# Editing a nanobody against a Paenibacillus rhamnosyl transferase

The starting design is a 120-residue nanobody modelled against a rhamnosyl transferase from Paenibacillus.

Target sequence: MSKRIVIESNFNTFGFSPHRLTRPWLENRIQIFREFTLKSLLVQTNQDFMAIFKVVPETEKMINEILAKYPRLPKNIMFVTHQEGMERIKTYAGSCENLYLVRMESDDMYHKSYIQQLHDHRPKPGTLVLINQNGYAYDSIHGEMVPMFRKSPPYYVFLYKTSEFTSGYRIKLPGRATHGNVIELPHEILTPRNFVEVIHRYNSIPRTLPVRGRLSKEEQKKVLKEFMG

Starting nanobody: QVQLVESGGGLVQAGGSLRLSCAASGFSFSDSEMAWYRQAPGKQRELVAAIKANGSTYYADFVKGRFTISRGNAKNTVYLQMNSLSVEDTAVYYCATGIDPFGLEVKKYWGQGTQVTVSS

Computed backbone of the complex, before any changes:
């Protein structure tokens, strides 16, 4: 069965604080994106995917100016408005039967084999979502890493029929519409440690990692090589 | 359906105080960021203050410490305490939230607004 894989992220479209619309904030978050998220996408062993990072329309020009200070993004990775993103998804999906819509934060990472795992995946009848429960938390400020488990994380993939998605059908998060409820949908678990949740200087909430379970520096270096190259 | 209902507006003398309330229903209030906006005649709607689910707050520069946003999760209500009011604060004040029920696009929802009029 034919499939297309699209990574979709809300870059600065969530929240009310006007800081997310300012050049300093955008410069910092694009730097974080390039240091972690972009590297993990560039090292994917399978590049047959499209990634859209959605922006508030009034910031589009400023974001393009900031991006222009860096090497051009690959053709399959782009910053676009929601409206343009939907048009890009429709074109990219074309006549393919299935659309995998992957959630990603613009400051986190996926394992280099992740897109290939999604291409190889064959869903059981009735599956609506694939959930990644296992990964790592990485404190990039202090160089510490731990294994991480999240029962209902923001690291999931909605499985659509392309025709239904393009006609407007959307899988609704149950309950009061938070990531904490994705586990309540008909799902399958992807068991490999597929994500790294990154703690960096520009997180909105300070975090420290637990001491128990911290990887050795050698182990950490191995893991980072598999997510960042 | 998302519903936001503002109250507490009215006429107040310059230097006075008002407390606005916004009762919310139809979404997970305790998980949602809430905001107050205002719109004066002939002007664009502008953010006044916002409060995240974790209690972190933001204030527009013109607030200058005079207003305080807070939330009562048990009552699904967000508040705006406004002190040292001036004529420039005269506006319709709106409660707002943003939620993403499908994991794709954040949608903003607005109340009907409550009028605040500050007399000199």
């Amino acid at each position: 069965m034919s499939k297309r894989i699209v990574i979709e992220s809300n870059f600065n479209t969530f929240g009310f604080s006007p800081h997310r619309l300012t050049r300093p904030w955008l410069e910092n978050r694009i730097q974080i994106f390039r240091e972690f998220t972009l590297k993990s996408l560039l090292v994917q062993t399978n590049q047959d995917f499209m990634a859209i990072f959605k922006v508030v329309p009034e910031t589009e020009k400023m974001i393009n100016e900031i991006l222009a200070k860096y090497p051009r993004l690959p053709k399959n990775i782009m910053f676009v408005t929601h409206q343009e993103g939907m048009e890009r998804i429709k074109t990219y999906a074309g006549s393919c039967e299935n659309l995998y819509l992957v959630r990603m934060e613009s400051d986190d990472m996926y394992h280099k084999s992740y897109i290939q795992q999604l291409h190889d995946h064959r869903p059981k009848p009735g599956t609506l979502v694939l959930i990644n429960q296992n990964g790592y938390a990485y404190d990039s400020i202090h160089g510490e890493m731990v294994p991480m488990f999240r029962k209902s994380p923001p690291y999931y993939v909605f499985l659509y029929k392309t025709s239904e998605f393009t006609s407007g059908y959307r899988i609704k998060l149950p309950g009061r519409a938070t990531h904490g409820n994705v586990i309540e949908l008909p799902h399958e678990i992807l068991t490999p440690r597929n994500f790294v949740e990154v703690i960096h200087r520009y997180n909105s909430i300070p975090r420290t990692l637990p001491v128990r379970g911290r990887l050795s520096k050698e182990e950490q270096k191995k893991v980072l090589k598999e997510f960042m190259g | 359906q998302v519903q936001l209902v503002e109250s507490g507006g009215g006429l107040v003398q310059a230097g006075g105080s008002l407390r606005l309330s916004c009762a919310a229903s139809g979404f997970s209030f305790s998980d949602s960021e809430m905001a107050w906006y205002r719109q004066a005649p002939g002007k664009q709607r502008e953010l006044v203050a916002a409060i995240k689910a974790n209690g972190s707050t933001y204030y527009a520069d013109f607030v200058k410490g005079r207003f305080t946003i807070s939330r009562g999760n048990a009552k699904n209500t967000v508040y705006l305490q406004m002190n040292s009011l001036s004529v420039e604060d005269t506006a319709v004040y709106y409660c707002a939230t943003g939620i993403d029920p499908f994991g794709l696009e954040v949608k903003k929802y607005w109340g009907q607004g409550t009028q605040v009029t500050v007399s000199s």

Numbering runs sequentially along each chain, not by an antibody scheme. The binder's E33, A35, Y37, L47, A96 and K108 surround F16, an aromatic residue on a target loop. CDR2 meets target P18, H19 and I205, while CDR3 reaches target F14, K54, H82 and L101. All structures and binding outcomes here are computed, not measured.

Each candidate is made from the baseline, the best design so far, and compared with it.

## E105T and K108E

In CDR3, E105 hydrogen-bonds to target H82, and K108 lies against target F16, near the like charge of R20. With E105T and K108E, the binder's predicted hold loosens. The candidate cannot be placed reliably on the target, so contacts offer no explanation. Both edits are dropped.

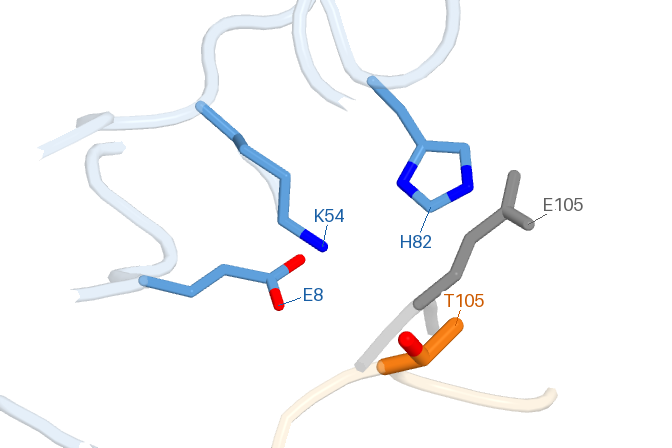
E105T beside target E8, K54 and H82, with the old side chain gray, the new one orange and target residues blue. In every panel, a dashed line is a polar contact in that particular model; the text counts only contacts that most of the models share.

## D100N and L104Y

CDR3's D100 grazes target N10, F14, L173 and A177. Binder L104 touches target L101 and R170, and its backbone hydrogen-bonds to K54. Grafting D100N and L104Y onto the baseline leaves its predicted grip about the same. The asparagine rests on target F14, while the tyrosine meets target E8 and L101 and adds a backbone bond to N10. These contacts bring no net advantage, and neither edit is kept.

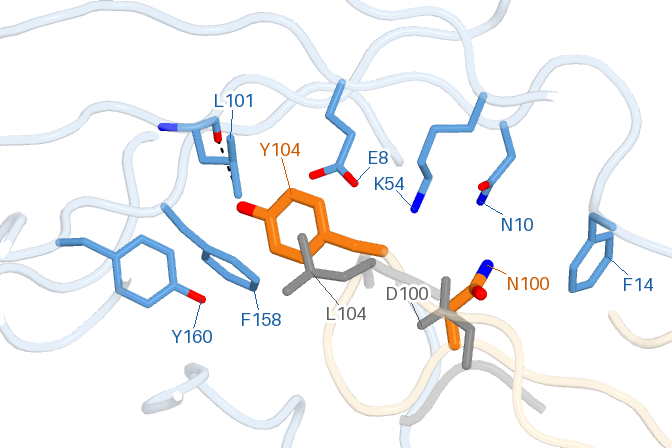
L104Y and D100N among target E8, N10, F14, K54 and L101.

## D100A

This edit trims the same loosely engaged aspartate to a methyl group. With D100A, the binder is predicted to grip far better. A100 settles against target F14, and the loop rearranges: binder P101 loses its backbone bond to target L173, and binder F102 leaves target R170 and K172 for the strand residues E8, L101 and V102. A small, uncharged side chain probably allows this new seating. The candidate becomes the baseline.

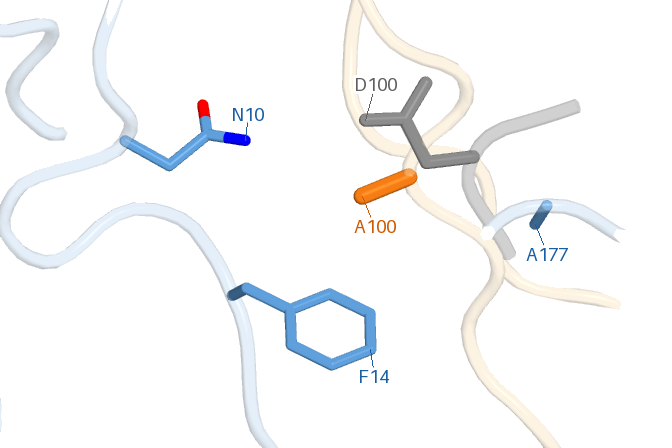
D100A with target N10, F14 and A177.

## Y58I

In CDR2, Y58 spans target S17, P18 and H19. With Y58I, the modelled hold is essentially unchanged. Isoleucine reaches only S17, and binder L47 loses touch with target F16, suggesting that these contacts are dispensable. The baseline keeps Y58.

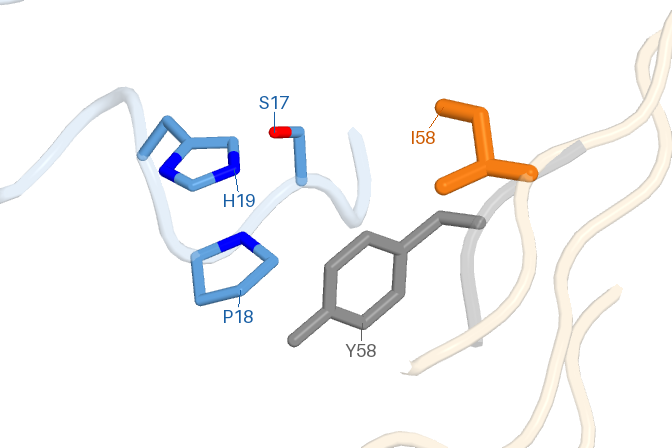
Y58I alongside target S17, P18 and H19.

## F102M and E105P

CDR3's F102 now lies against target E8, L101, V102, R103, Y156 and F158, while binder E105 touches target H82. Grafting F102M and E105P onto the baseline greatly improves its predicted grip. Methionine keeps all those partners except E8, and proline still meets H82. The flexible methionine may fit the strands more easily, and proline may steady the loop, but their contributions cannot be separated. Both edits carry forward.

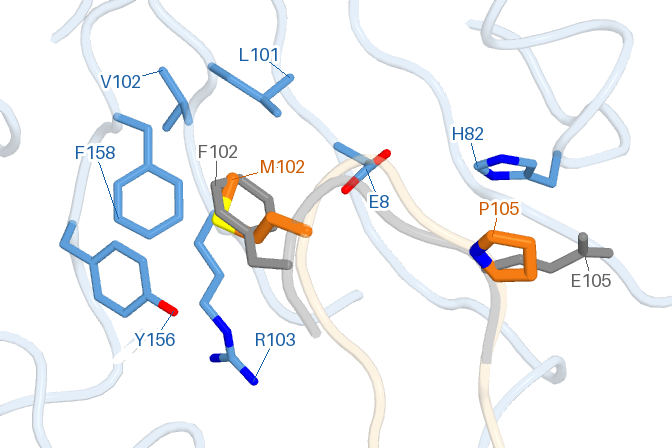
F102M and E105P with target H82, L101, V102, R103, Y156 and F158.

## G98A and M102P

In CDR3, G98 skims target F14 and F16, and M102 covers the largely hydrophobic strand patch. With G98A and M102P, the binder is expected to grip about the same. Alanine contacts both rings, but proline misses target V102, and binder S56 loses a hydrogen bond to target S204. Gains and losses may cancel. The baseline stands.

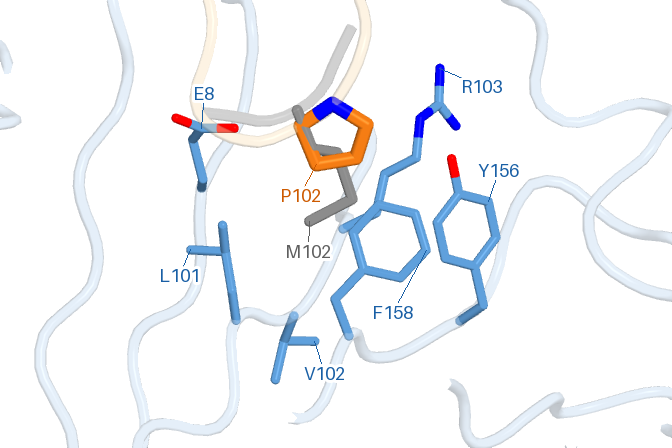
M102P facing target L101, V102, R103, Y156 and F158.

## E33R and S56M

CDR1's E33 flanks target F16, while CDR2's S56 hydrogen-bonds to target S204 and touches I205. With E33R and S56M, the computed hold loosens. Arginine stretches along target F14, G15 and F16, and methionine touches S204 and I205 without the hydrogen bond. Binder A96 also parts from F16. The charge reversal, the added bulk or the lost bond could be responsible, and neither edit stays.

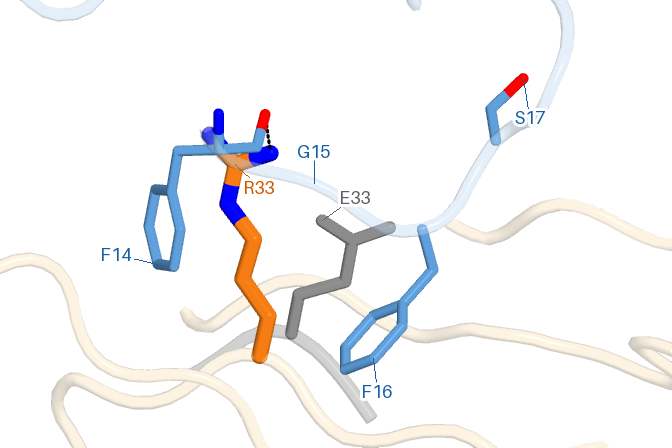
E33R near target F14, G15, F16 and S17.

## T97S and P105H

Within CDR3, T97 has only a glancing contact with target F16, and P105 rests on target H82. Grafting T97S and P105H onto the baseline sharply loosens its predicted grip. No dependable binding pose emerges. Losing proline's constraint on the backbone is a plausible cause, though T97S may contribute. The pair is set aside.

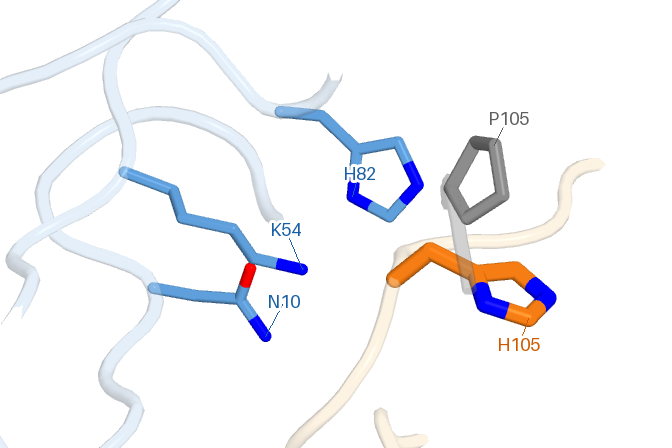
P105H with target N10, K54 and H82.

## A35I

CDR1's A35 belongs to the cradle around target F16. With A35I, the binder is predicted to grip far worse. Isoleucine still touches the ring, but binder A96 no longer does, and binder S56 loses its bond to target S204. The branched side chain probably takes up room that F16 needs, so alanine stays.

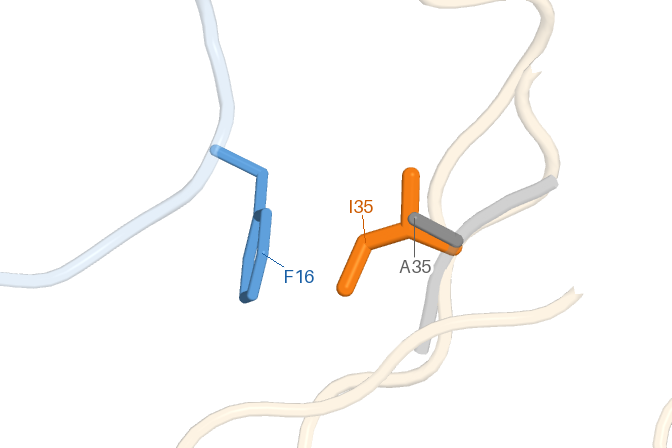
A35I next to target F16.

## A100F

CDR3's A100 sits against target F14. With A100F, the modelled hold loosens. Phenylalanine meets the same partner and gains no other, while the bond from binder S56 to target S204 disappears. This position seems to reward small size more than extra hydrophobic surface, and A100 is retained.

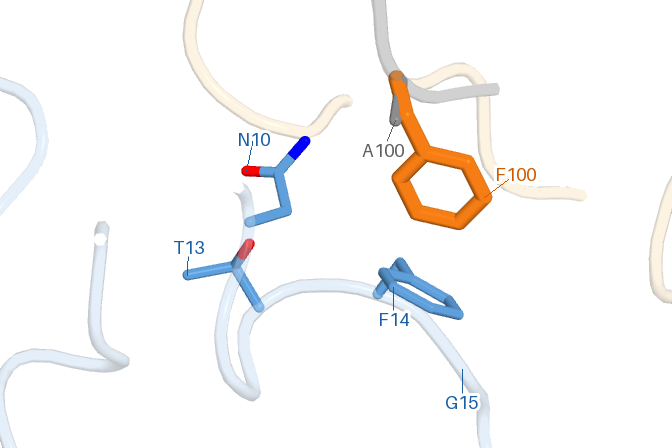
A100F with target N10, T13, F14 and G15.

## S28N

In CDR1, S28 now only brushes target G175 and T178. Grafting S28N onto the baseline leaves its expected grip about the same. Asparagine leans on T178, and binder K52 gains a hydrogen bond to target S204. Such polar contacts may do little more than replace interactions with water. The edit is not adopted.

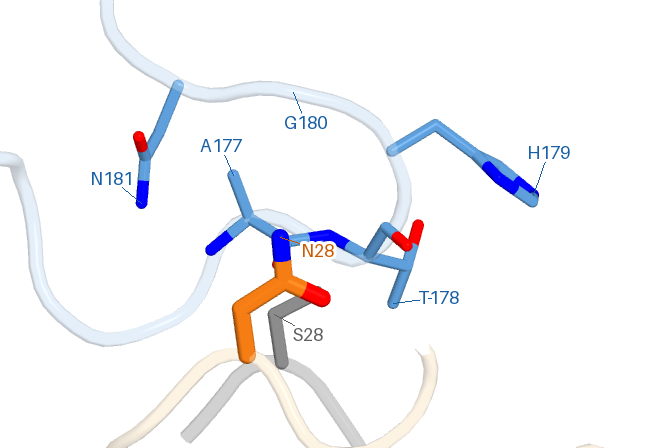
S28N beside the target segment from A177 to N181.

## E33A and K52V

CDR1's E33 borders target F16, and CDR2's K52 just reaches target S204. With E33A and K52V, the binder is computed to grip far worse. Alanine scarcely reaches F16, valine finds no lasting partner, and binder S56 loses its bond to S204. Binder K108 is no longer near the like charge of target R20, but any relief is evidently too small. A thinner cradle around F16 may explain the loss, although K52V could share the cost. Both edits are discarded.

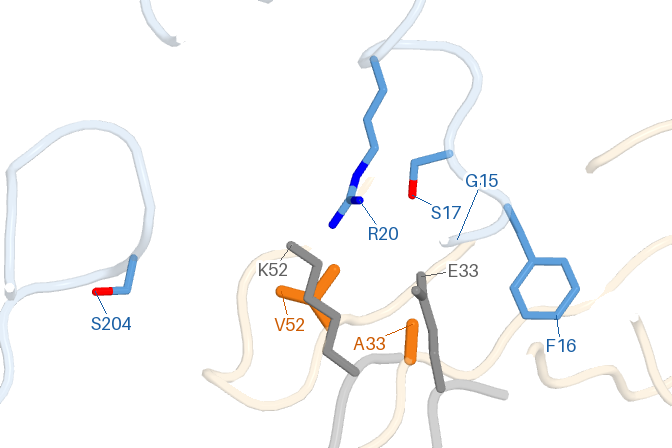
E33A and K52V with target G15, F16, S17, R20 and S204.

## G103R

The backbone of CDR3's G103 hydrogen-bonds to target E8 and R170. With G103R, the predicted hold loosens greatly. The binder's placement becomes uncertain, so any explanation is tentative: such a close backbone approach may leave no room for arginine, whose charge could also repel R170. Glycine remains.

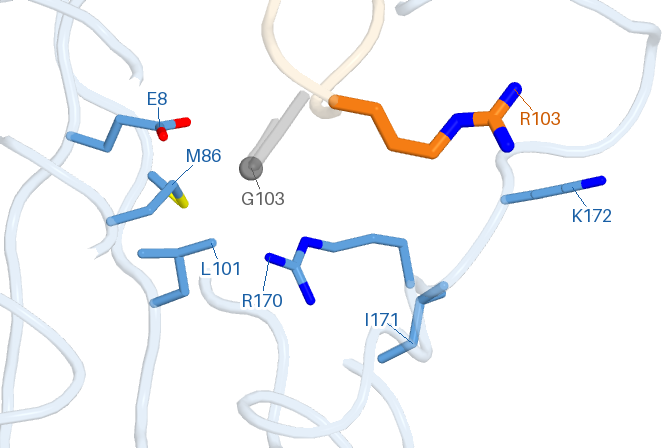
G103R laid onto the baseline's pose, among target E8, M86, L101, R170 and K172.

## G98E

Lacking a side chain, CDR3's G98 makes little contact with target F14 and F16. Grafting G98E onto the baseline improves its predicted grip. Glutamate lies along target F14, G15 and F16 and hydrogen-bonds to the G15 backbone. Its methylene groups probably supply packing while its carboxylate adds an anchor that the earlier alanine could not offer. The edit joins the baseline.

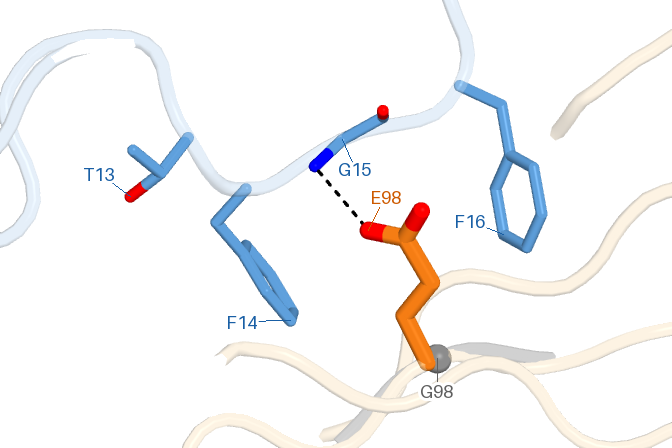
G98E with target T13, F14, G15 and F16.

## F29H and A50S

CDR1's F29 has no persistent target partner, whereas CDR2's A50 touches target F16. With F29H and A50S, the binder is predicted to grip worse. Histidine likewise stays disengaged and serine still meets F16, so the contacts do not explain the result. Neither edit is carried forward.

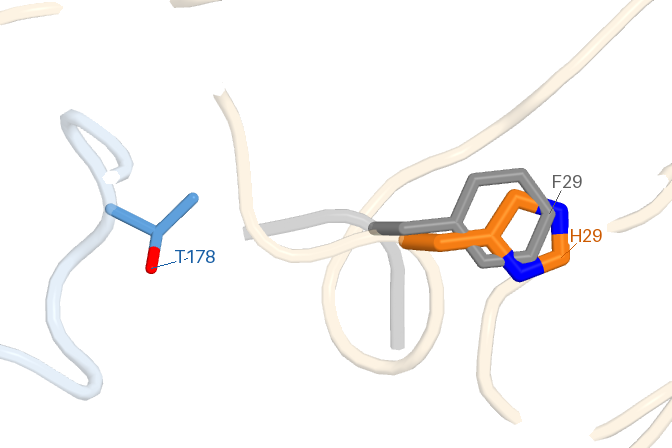
F29H shown with target T178.

## What the target asks of a binder

The best design overall combines G98E, D100A, F102M and E105P, all in CDR3. Its interface is modelled with confidence, and it is predicted to bind far better than the start.

Final nanobody: QVQLVESGGGLVQAGGSLRLSCAASGFSFSDSEMAWYRQAPGKQRELVAAIKANGSTYYADFVKGRFTISRGNAKNTVYLQMNSLSVEDTAVYYCATEIAPMGLPVKKYWGQGTQVTVSS

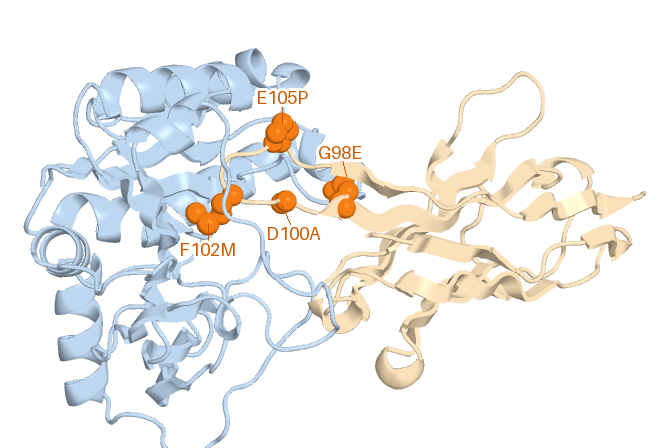
The final complex, with the target pale blue, the binder pale orange and side chains that differ from the start as orange spheres.

The predictions favor a close fit around the target loop from F14 to F16. On the binder, small A35, A50 and A96 leave room for the F16 ring, with Y37, L47 and K108 alongside. Binder E33 and E98 hydrogen-bond to that loop's backbone, and a small, uncharged residue at binder position 100 suits target F14.

Across the target's strands, they favor a nonpolar residue such as methionine at binder position 102 and glycine at 103 for close backbone bonding. Proline at 105 sits against target H82, though its benefit appears only together with F102M.

Binder positions 28 and 58 tolerate the substitutions tried. The predictions argue against bulk at 35 or 100 and arginine at 103, and, less certainly because the edits come in pairs, against replacing E33 or P105.